Redesigning a minibinder for a (2Fe-2S) ferredoxin domain-containing protein

The target is a (2Fe-2S) ferredoxin domain-containing protein from Chloroflexota, possibly one domain of it.

Target sequence: MALYRKHIFICTSGPYCWYDCDQGDPDGFLKYLKRRVAEAGLRDAVRVNRSGCLNQCGHGPTLVVYPEGVWYGGVQHADLEEIFQEHILHDRPVTRLQLDLPPGNNKQTEHYPLEVQDFKQTEKELDSRRNAARAQIRLSTGRDGSPS

Starting binder sequence: SRREELERVFQKWVDQKAKELAPPGGYDLDSPQELLDLLDAIDEAMAGLQKSDYFKSLSGKDKLAIMRMKVALVEKYLDRIAALLAQ

Modelled complex:
């Protein structure tokens, strides 16, 4: 039994979520939709929440509308009024924004901002160098620690 | 400035954890093994910082700035390890 006629979850967590740089907290998305819901007198029927990471990173900014389970991606602030009017008020999904993804986790790091991609590549390279240094040091010290 | 605040917070967390985990007399920056141990201490500092209310409240841009500070410091010490091992 659903407690709300519509429940909207906005992905706002994770340092590598796409929207608004790394955090993916779409500045103003939550604020905008909560205000529009309140102005329409719908606070008892429509709920808007931050959700944390929804594992659709790279397709963001993402949000989902229940009960239909319609997932939106690539959402811009200018799209919010259309989502509110068409889908939230009148049950008409905004199909141009709707994600068409298989069930489950669809995280795609190649769609992150270039500065986040550069950072992630640098981290990967440094981890590889660190592991190589560990191996080299263990070999040069002659395994003075016996296997336990 | 905002950048200076982020750097101060980053350095505070790293310094505190490094002091906690350091061997007597501090880390030997001429020892490749102790430099690796220092990198582990930096990792622990960052894990703690990332769980803090301060870090969680930062914008994604500011979070990335702190993570880039960590990456720069890690690279510095890996460069030194490589130099020491090449001798």
């Amino acid at each position: 039994m659903a407690l709300y006629r519509k429940h909207i979850f906005i992905c706002t967590s994770g340092p590598y979520c796409w929207y608004d740089c790394d955090q993916g907290d779409p500045d103003g998305f939550l604020k905008y939709l909560k205000r529009r819901v309140a102005e329409a007198g719908l606070r008892d029927a429509v709920r808007v929440n931050r959700s944390g990471c929804l594992n659709q990173c790279g397709h963001g900014p993402t949000l989902v509308v229940y009960p239909e389970g319609v997932w939106y991606g690539g959402v811009q602030h200018a799209d919010l009024e259309e989502i509110f009017q068409e889908h939230i008020l009148h049950d008409r999904p905004v199909t141009r924004l709707q994600l068409d993804l298989p069930p489950g986790n669809n995280k795609q790091t190649e769609h992150y901002p270039l500065e986040v991609q550069d950072f992630k590549q640098t981290e990967k390279e440094l981890d590889s160098r660190r592991n190589a240094a560990r191996a080299q040091i263990r070999l040069s010290t002659g395994r003075d620690g016996s296997p336990s | 400035s905002r950048r200076e605040e982020l750097e101060r917070v980053f350095q505070k967390w790293v310094d505190q954890k490094a002091k906690e985990l350091a061997p007597p007399g501090g880390y030997d920056l001429d020892s490749p093994q102790e430099l690796l141990d220092l990198l582990d201490a930096i990792d622990e500092a960052m894990a703690g910082l990332q769980k803090s209310d301060y870090f969680k409240s930062l914008s994604g841009k500011d979070k990335l700035a702190i993570m880039r500070m960590k990456v720069a410091l890690v690279e510095k010490y890996l460069d030194r390890i490589a130099a020491l091992l090449a001798q």

All structures and outcomes here are computed predictions, and none has been checked by experiment.

Trial 1 changes the binder's second helix with L36→K + L39→Y and is expected to leave affinity about the same. K36 keeps the leucine's contacts with target R134 and I137 but puts a positive charge near the arginine. Y39 still lies against target R130, without the earlier backbone hydrogen bond. Binder D40 loses its salt bridges, while new contacts elsewhere may compensate. The starting binder remains the working design.

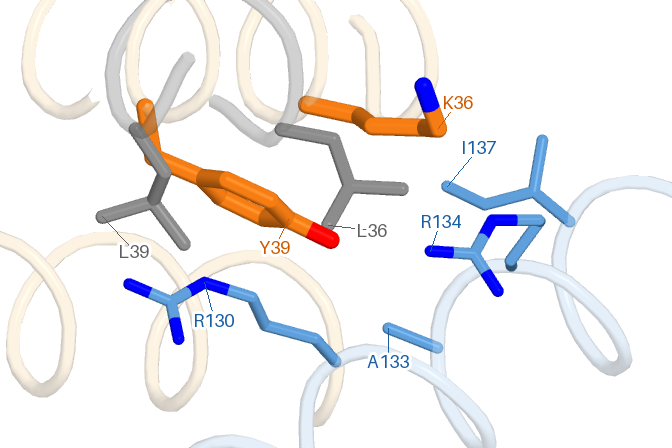
L36→K + L39→Y near target R130, R134 and I137, with old side chains gray, new ones orange and target residues blue. Only one of the repeated predictions is pictured each time, with dashes for its possible hydrogen bonds; the text counts only contacts that most of the models share.

Trial 2, S59→Y + L64→M, scores level with the working design and is not kept. Loop position 59 only grazes the target with either residue. In the binder's fourth helix, L64 rests against target E115 and F119, whereas the flexible M64 reaches Y16, W18, V116 and F119. That wider reach brings no net predicted gain.

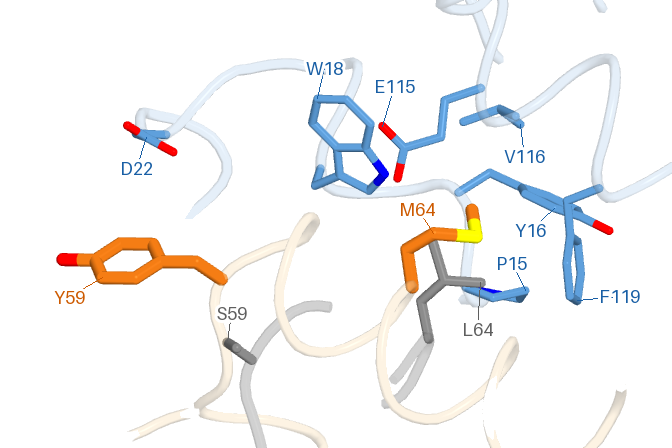
S59→Y + L64→M near target Y16, W18, V116 and F119.

In trial 3, L36→N + L39→Q makes no appreciable difference to predicted affinity. The new amides hydrogen-bond to target R134 and R130, respectively, and the binder shifts position. Polar bonds seem to be an even trade for leucine packing here, and the working design stands.

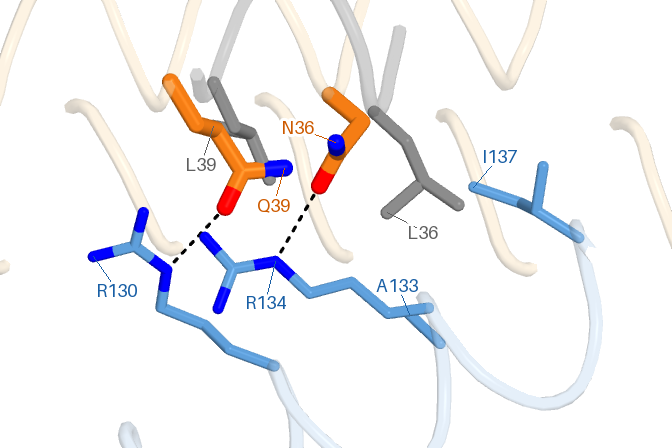
L36→N + L39→Q beside target R130 and R134.

Trial 4, D40→E + L64→F + L85→Y, is expected to give a stronger binder. F64 keeps the leucine's contacts with target E115 and F119 and adds W18, Y19 and V116, a largely aromatic patch well suited to a flat, nonpolar ring. Near the end of the same helix, Y85 still meets target Q136 and I137, and its hydroxyl allows a hydrogen bond to S140. E40 retains the salt bridge to target R134 but drops the one to R130. The rings are plausible sources of the gain, though neither is tested alone. All three changes enter the working design.

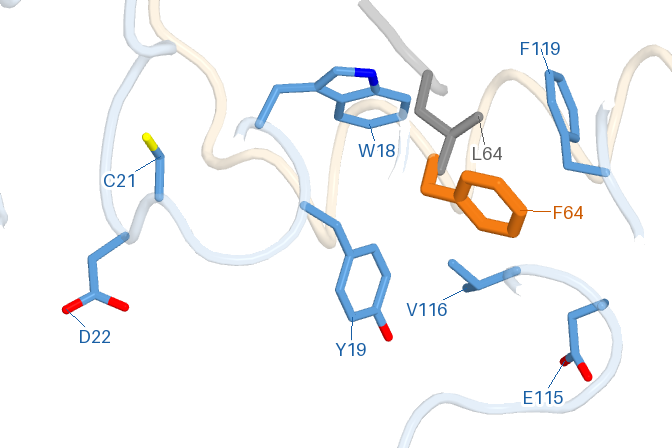
L64→F among target W18, Y19, E115, V116 and F119.

With L58→H + K61→F + V71→M, trial 5 scores below the working design and is dropped. Binder L58 makes a backbone hydrogen bond with target G24, which H58 loses. F61 touches target Y19 as the lysine does, and M71 adds target T122 and E123 to the valine's contacts. The lost loop bond may outweigh the extra packing.

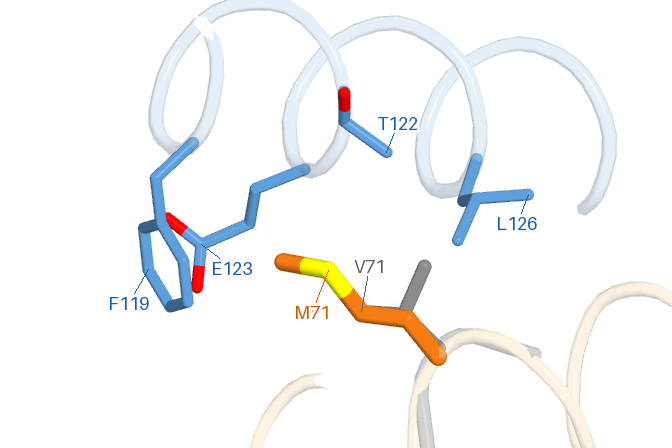
V71→M beside target F119, T122, E123 and L126.

Trial 6 brings K61→V + R68→T + Y85→Q, which is expected to reduce affinity. V61 no longer reaches target Y19, and T68 keeps target F119 but loses E115. Q85 bonds to the backbone of target A133 while giving up I137 and S140. Smaller side chains probably cover too little surface, and the changes are set aside.

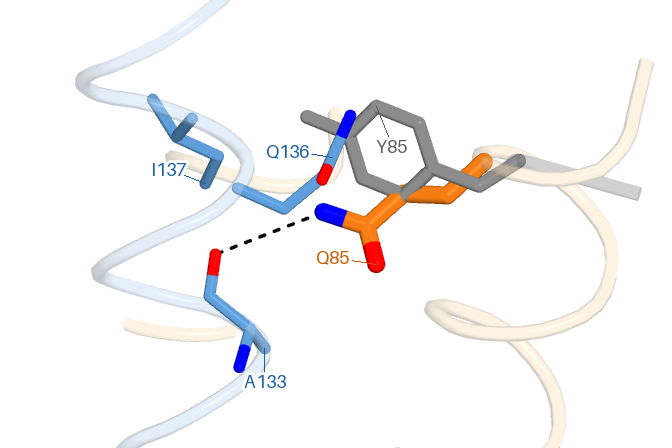
Y85→Q near target A133, Q136 and I137, with the old binder laid onto the new pose.

Trial 7, P32→R + F64→Y, is expected neither to help nor to hurt. R32 meets target I137 as the proline does. Y64 stays against target W18, Y19 and F119, trading E115 and V116 for contact with P15 and a hydrogen bond to its backbone. The patch appears to accept either ring, and the working design keeps P32 and F64.

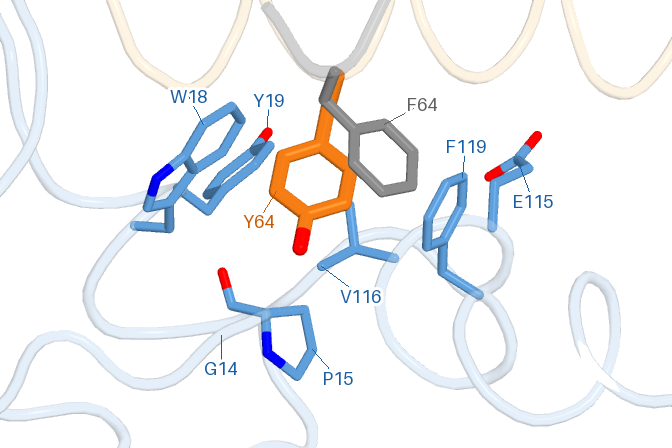
F64→Y near target P15, W18, Y19 and F119.

Trial 8 pairs E40→M + L78→K and is expected to be a much weaker binder. M40 cannot form the glutamate's salt bridge to target R134. In the fourth helix, L78 nestles against target L126, R129 and R130. K78 trades the packing against L126 for a backbone hydrogen bond and brings a positive charge beside both arginines. Both changes plausibly worsen the charge match with this arginine-rich helix, and neither is kept.

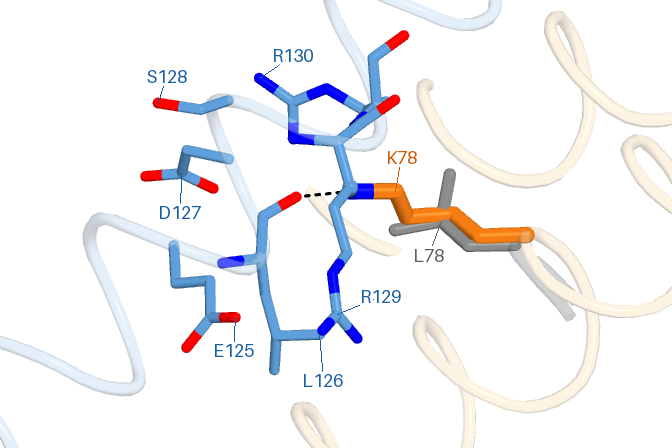
L78→K beside target L126, R129 and R130.

In trial 9, K61→F + L78→K scores far below the working design and is discarded. The binder cannot be placed reliably, so what replaces its contacts with target Y19, L126, R129 and R130 is unknown. Lysine at 78 recurs in another large drop, making it a suspect, although F61 also features in an earlier decline.

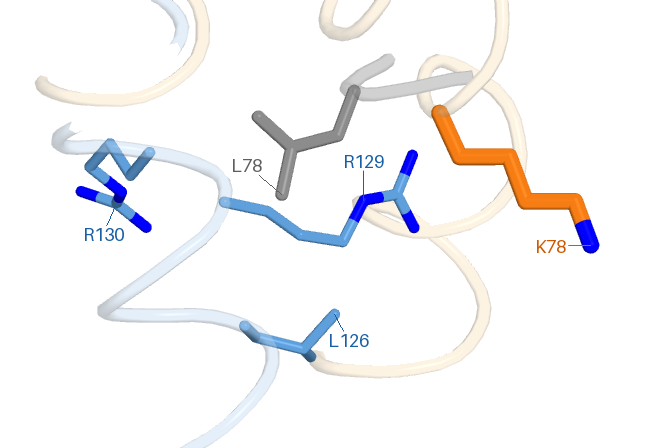
L78→K near target L126, R129 and R130, with the variant laid onto the earlier design's pose.

Trial 10, F64→L + L78→A + D79→E, is expected to hurt greatly and is rejected. Again the binding position is too uncertain for new contacts to be read. The changes remove the ring from the target's aromatic patch, shorten the side chain beside target L126 and lengthen the acid paired with target R129. Shrinking two nonpolar anchors together is a likely cause.

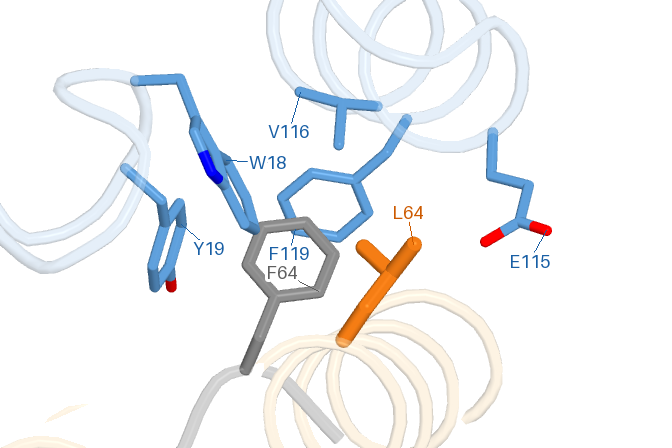
F64→L with target W18, Y19, E115, V116 and F119.

For trial 11, F64→A + M67→Q + R68→N is expected to reduce affinity sharply. A64 merely brushes target V116, Q67 keeps target F119 but loses W18, and N68 hardly reaches target E115 or F119. Smaller or more polar residues leave the aromatic patch poorly covered, which probably explains the drop. The working design is unchanged.

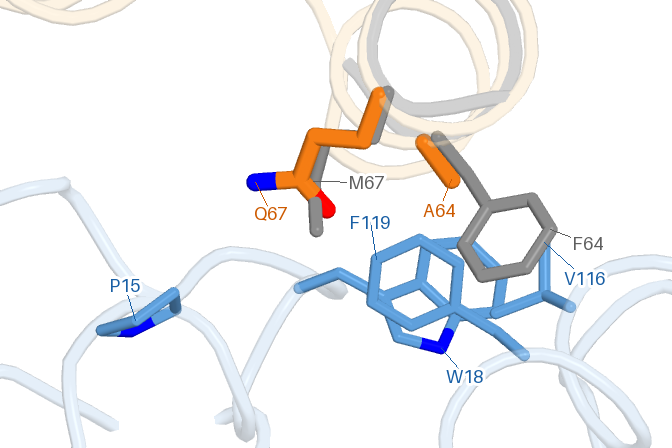
F64→A + M67→Q near target W18, V116 and F119, with the old binder laid onto the new pose.

Trial 12 makes P32→Q + G60→I, and the result is expected to bind more weakly. Q32 preserves the contact with target I137. G60, at the start of the binder's fourth helix, forms a backbone hydrogen bond with target C21, while I60 loses it and leans against target W18. A side chain here may prevent the backbones from approaching closely. The pair is not kept.

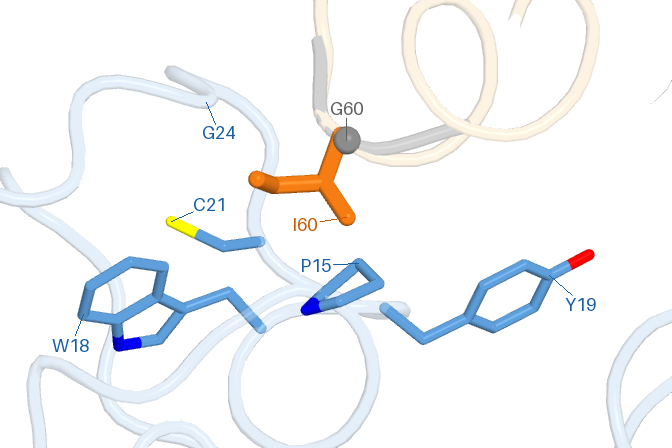
G60→I near target W18, Y19 and C21.

Trial 13, D43→E + S57→Y + G60→L, scores below the working design and is left behind. E43 maintains the salt bridge to target R130. Y57 loses the serine's backbone hydrogen bond with target G24, and L60 loses the glycine's with target C21. Neither bulky residue finds firm packing in return, suggesting that this target loop is better held through its backbone.

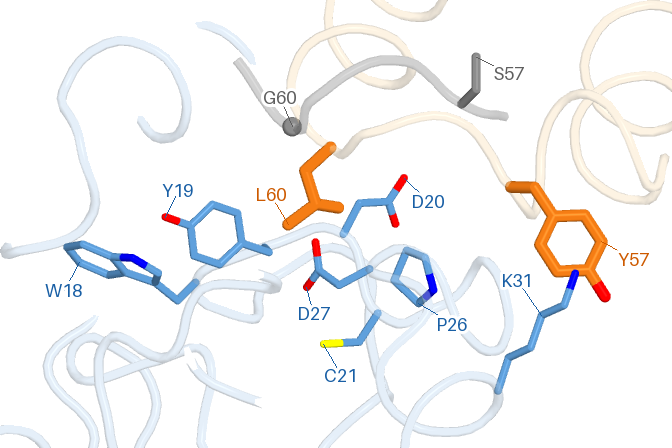
S57→Y + G60→L near target Y19, C21, P26 and K31.

A much weaker binder is expected from trial 14, L58→Y + L78→W + Y85→K. Y58 keeps the backbone bond to target G24. W78 trades target L126 for A133, and K85 loses target I137 and S140. Binder P32, L36 and L39 also lose contacts, so the large indole may push the neighbouring helix away, though K85 could share responsibility. None of these changes is carried forward.

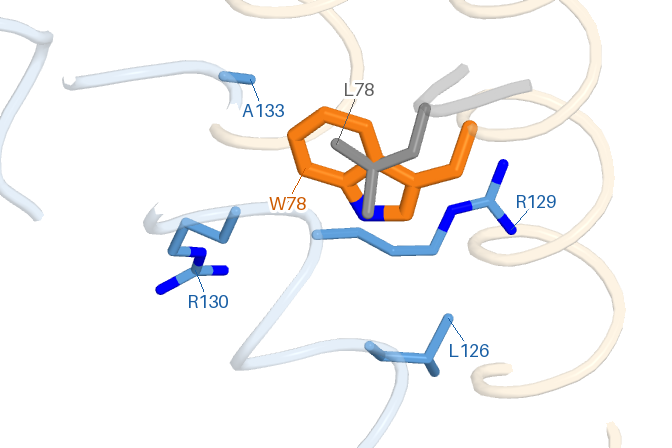
L78→W against target L126, R129, R130 and A133.

In trial 15, F64→V + E75→Q + Y85→E is expected to hurt. V64 reaches target W18 and Y19 but no longer spans to E115, V116 and F119. Q75 touches target L126 as before, while E85 makes only glancing contacts and loses the bond to target S140. Removing both rings probably costs too much packing, and the working design stays.

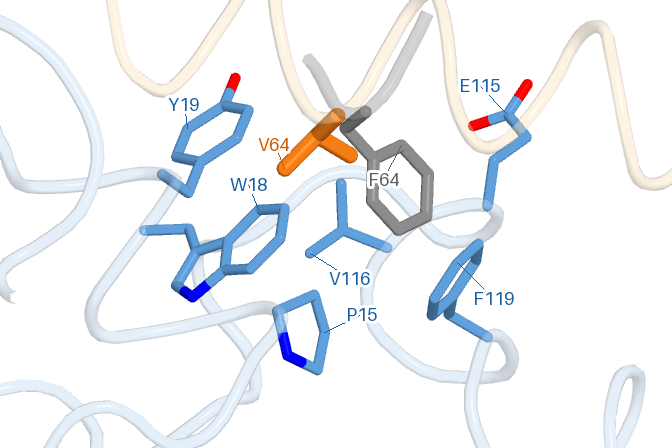
F64→V near target W18, Y19, V116 and F119.

Trial 16 combines L39→V + G60→Q + F64→W and is expected to reduce affinity. V39 still meets target R130, but Q60 exchanges the backbone bond with target C21 for contact with W18. W64 lies against target P15, V116 and F119, having left W18 and Y19. The larger ring may fit less well, although the missing glycine could also explain the result. The changes are dropped.

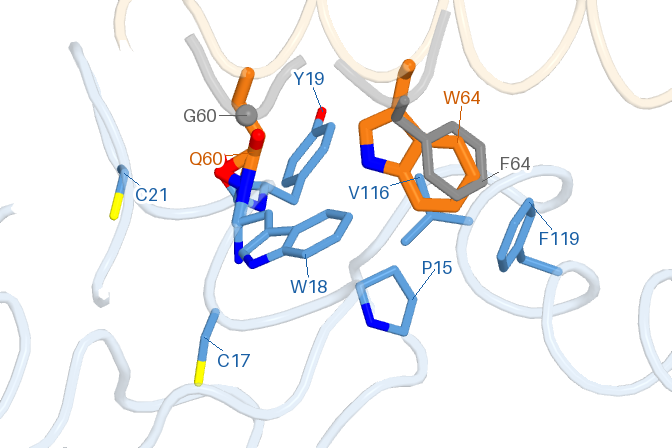
G60→Q + F64→W near target P15, W18, C21 and F119.

Trial 17, K56→R + K70→Y, is expected to enhance affinity. Binder K70 has no lasting target contact, whereas Y70 hydrogen-bonds to target R130, which binder V74 now also touches. R56, in the third helix, goes from the lysine's faint contact with target G24 to sitting near the like-charged target K31, hardly an obvious benefit. Y70 is therefore the likelier contributor, perhaps also by removing a positive charge near R130, but it is not isolated. Although binder E40 loses its salt bridge and L78 its contact with target L126, both changes join the working design.

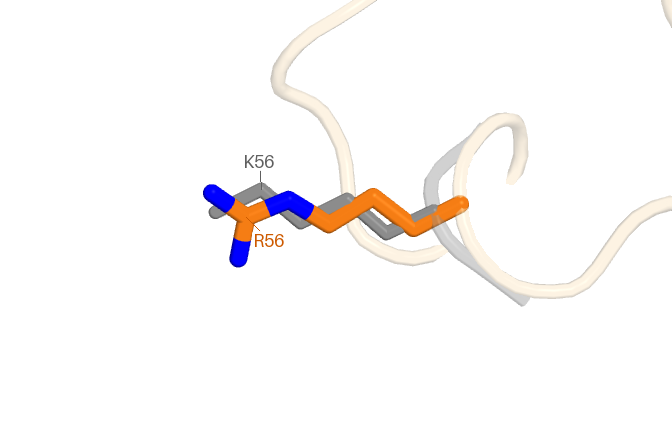
K56→R, with no target residue close enough to be drawn.

Trial 18, Q33→E + V74→T + L78→A, scores below this new working design and is not adopted. E33 loosens the contact with target I137. The more polar T74 and shorter A78 only skim target L126 and R130. A new salt bridge from binder K63 to target D25 apparently cannot offset the thinner nonpolar packing.

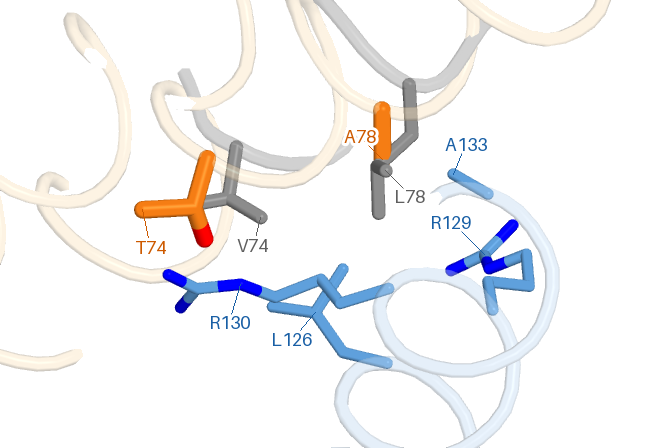
V74→T + L78→A near target L126, R129 and R130.

Trial 19 makes K61→R + F64→L, which is expected to give a far weaker binder. R61 loses target Y19, and L64 retains only target E115 and F119. The binder shifts, and its L58, G60 and K63 all lose hydrogen bonds to the target loop at C21 and G24. The ring may help hold this end in place, though R61 could contribute to the loss. Neither change is kept.

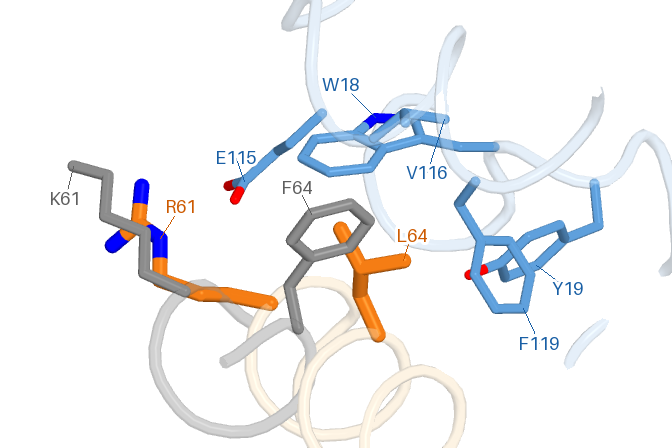
K61→R + F64→L near target W18, Y19, E115 and F119.

The best design overall comes from trial 17 and carries D40→E + K56→R + L64→F + K70→Y + L85→Y. It is expected to be a much stronger binder than the start, and its interface is predicted with confidence.

Final binder sequence: SRREELERVFQKWVDQKAKELAPPGGYDLDSPQELLDLLEAIDEAMAGLQKSDYFRSLSGKDKFAIMRMYVALVEKYLDRIAALYAQ

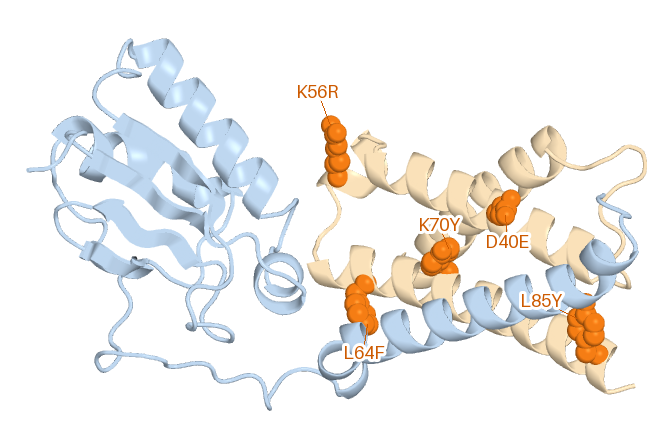
The final complex, with the target pale blue, the binder pale orange and side chains that differ from the start as orange spheres.

The predictions favor a binder whose fourth helix spans the target's aromatic patch and its arginine-rich helix. Since every trial combines changes, preferences at single positions are inferences. Binder position 64 suits phenylalanine or tyrosine against target W18, Y19 and F119, supported by K61, M67 and R68. Nearby, glycine at 60 and the binder backbone at 58 hold the target loop at C21 and G24.

Along the target's arginine-rich helix, the predictions favor nonpolar V74 and L78 at target L126, R129 and R130, with binder acids D43 and D79 pairing with the arginines. Tyrosine suits binder position 70, beside target R130, and position 85, beside target Q136, I137 and S140. Binder positions 32, 36 and 39 appear more tolerant. The changes to avoid are bulky side chains at 60, aliphatic residues or tryptophan at 64, lysine, alanine or tryptophan at 78, and glutamine or charged residues at 85.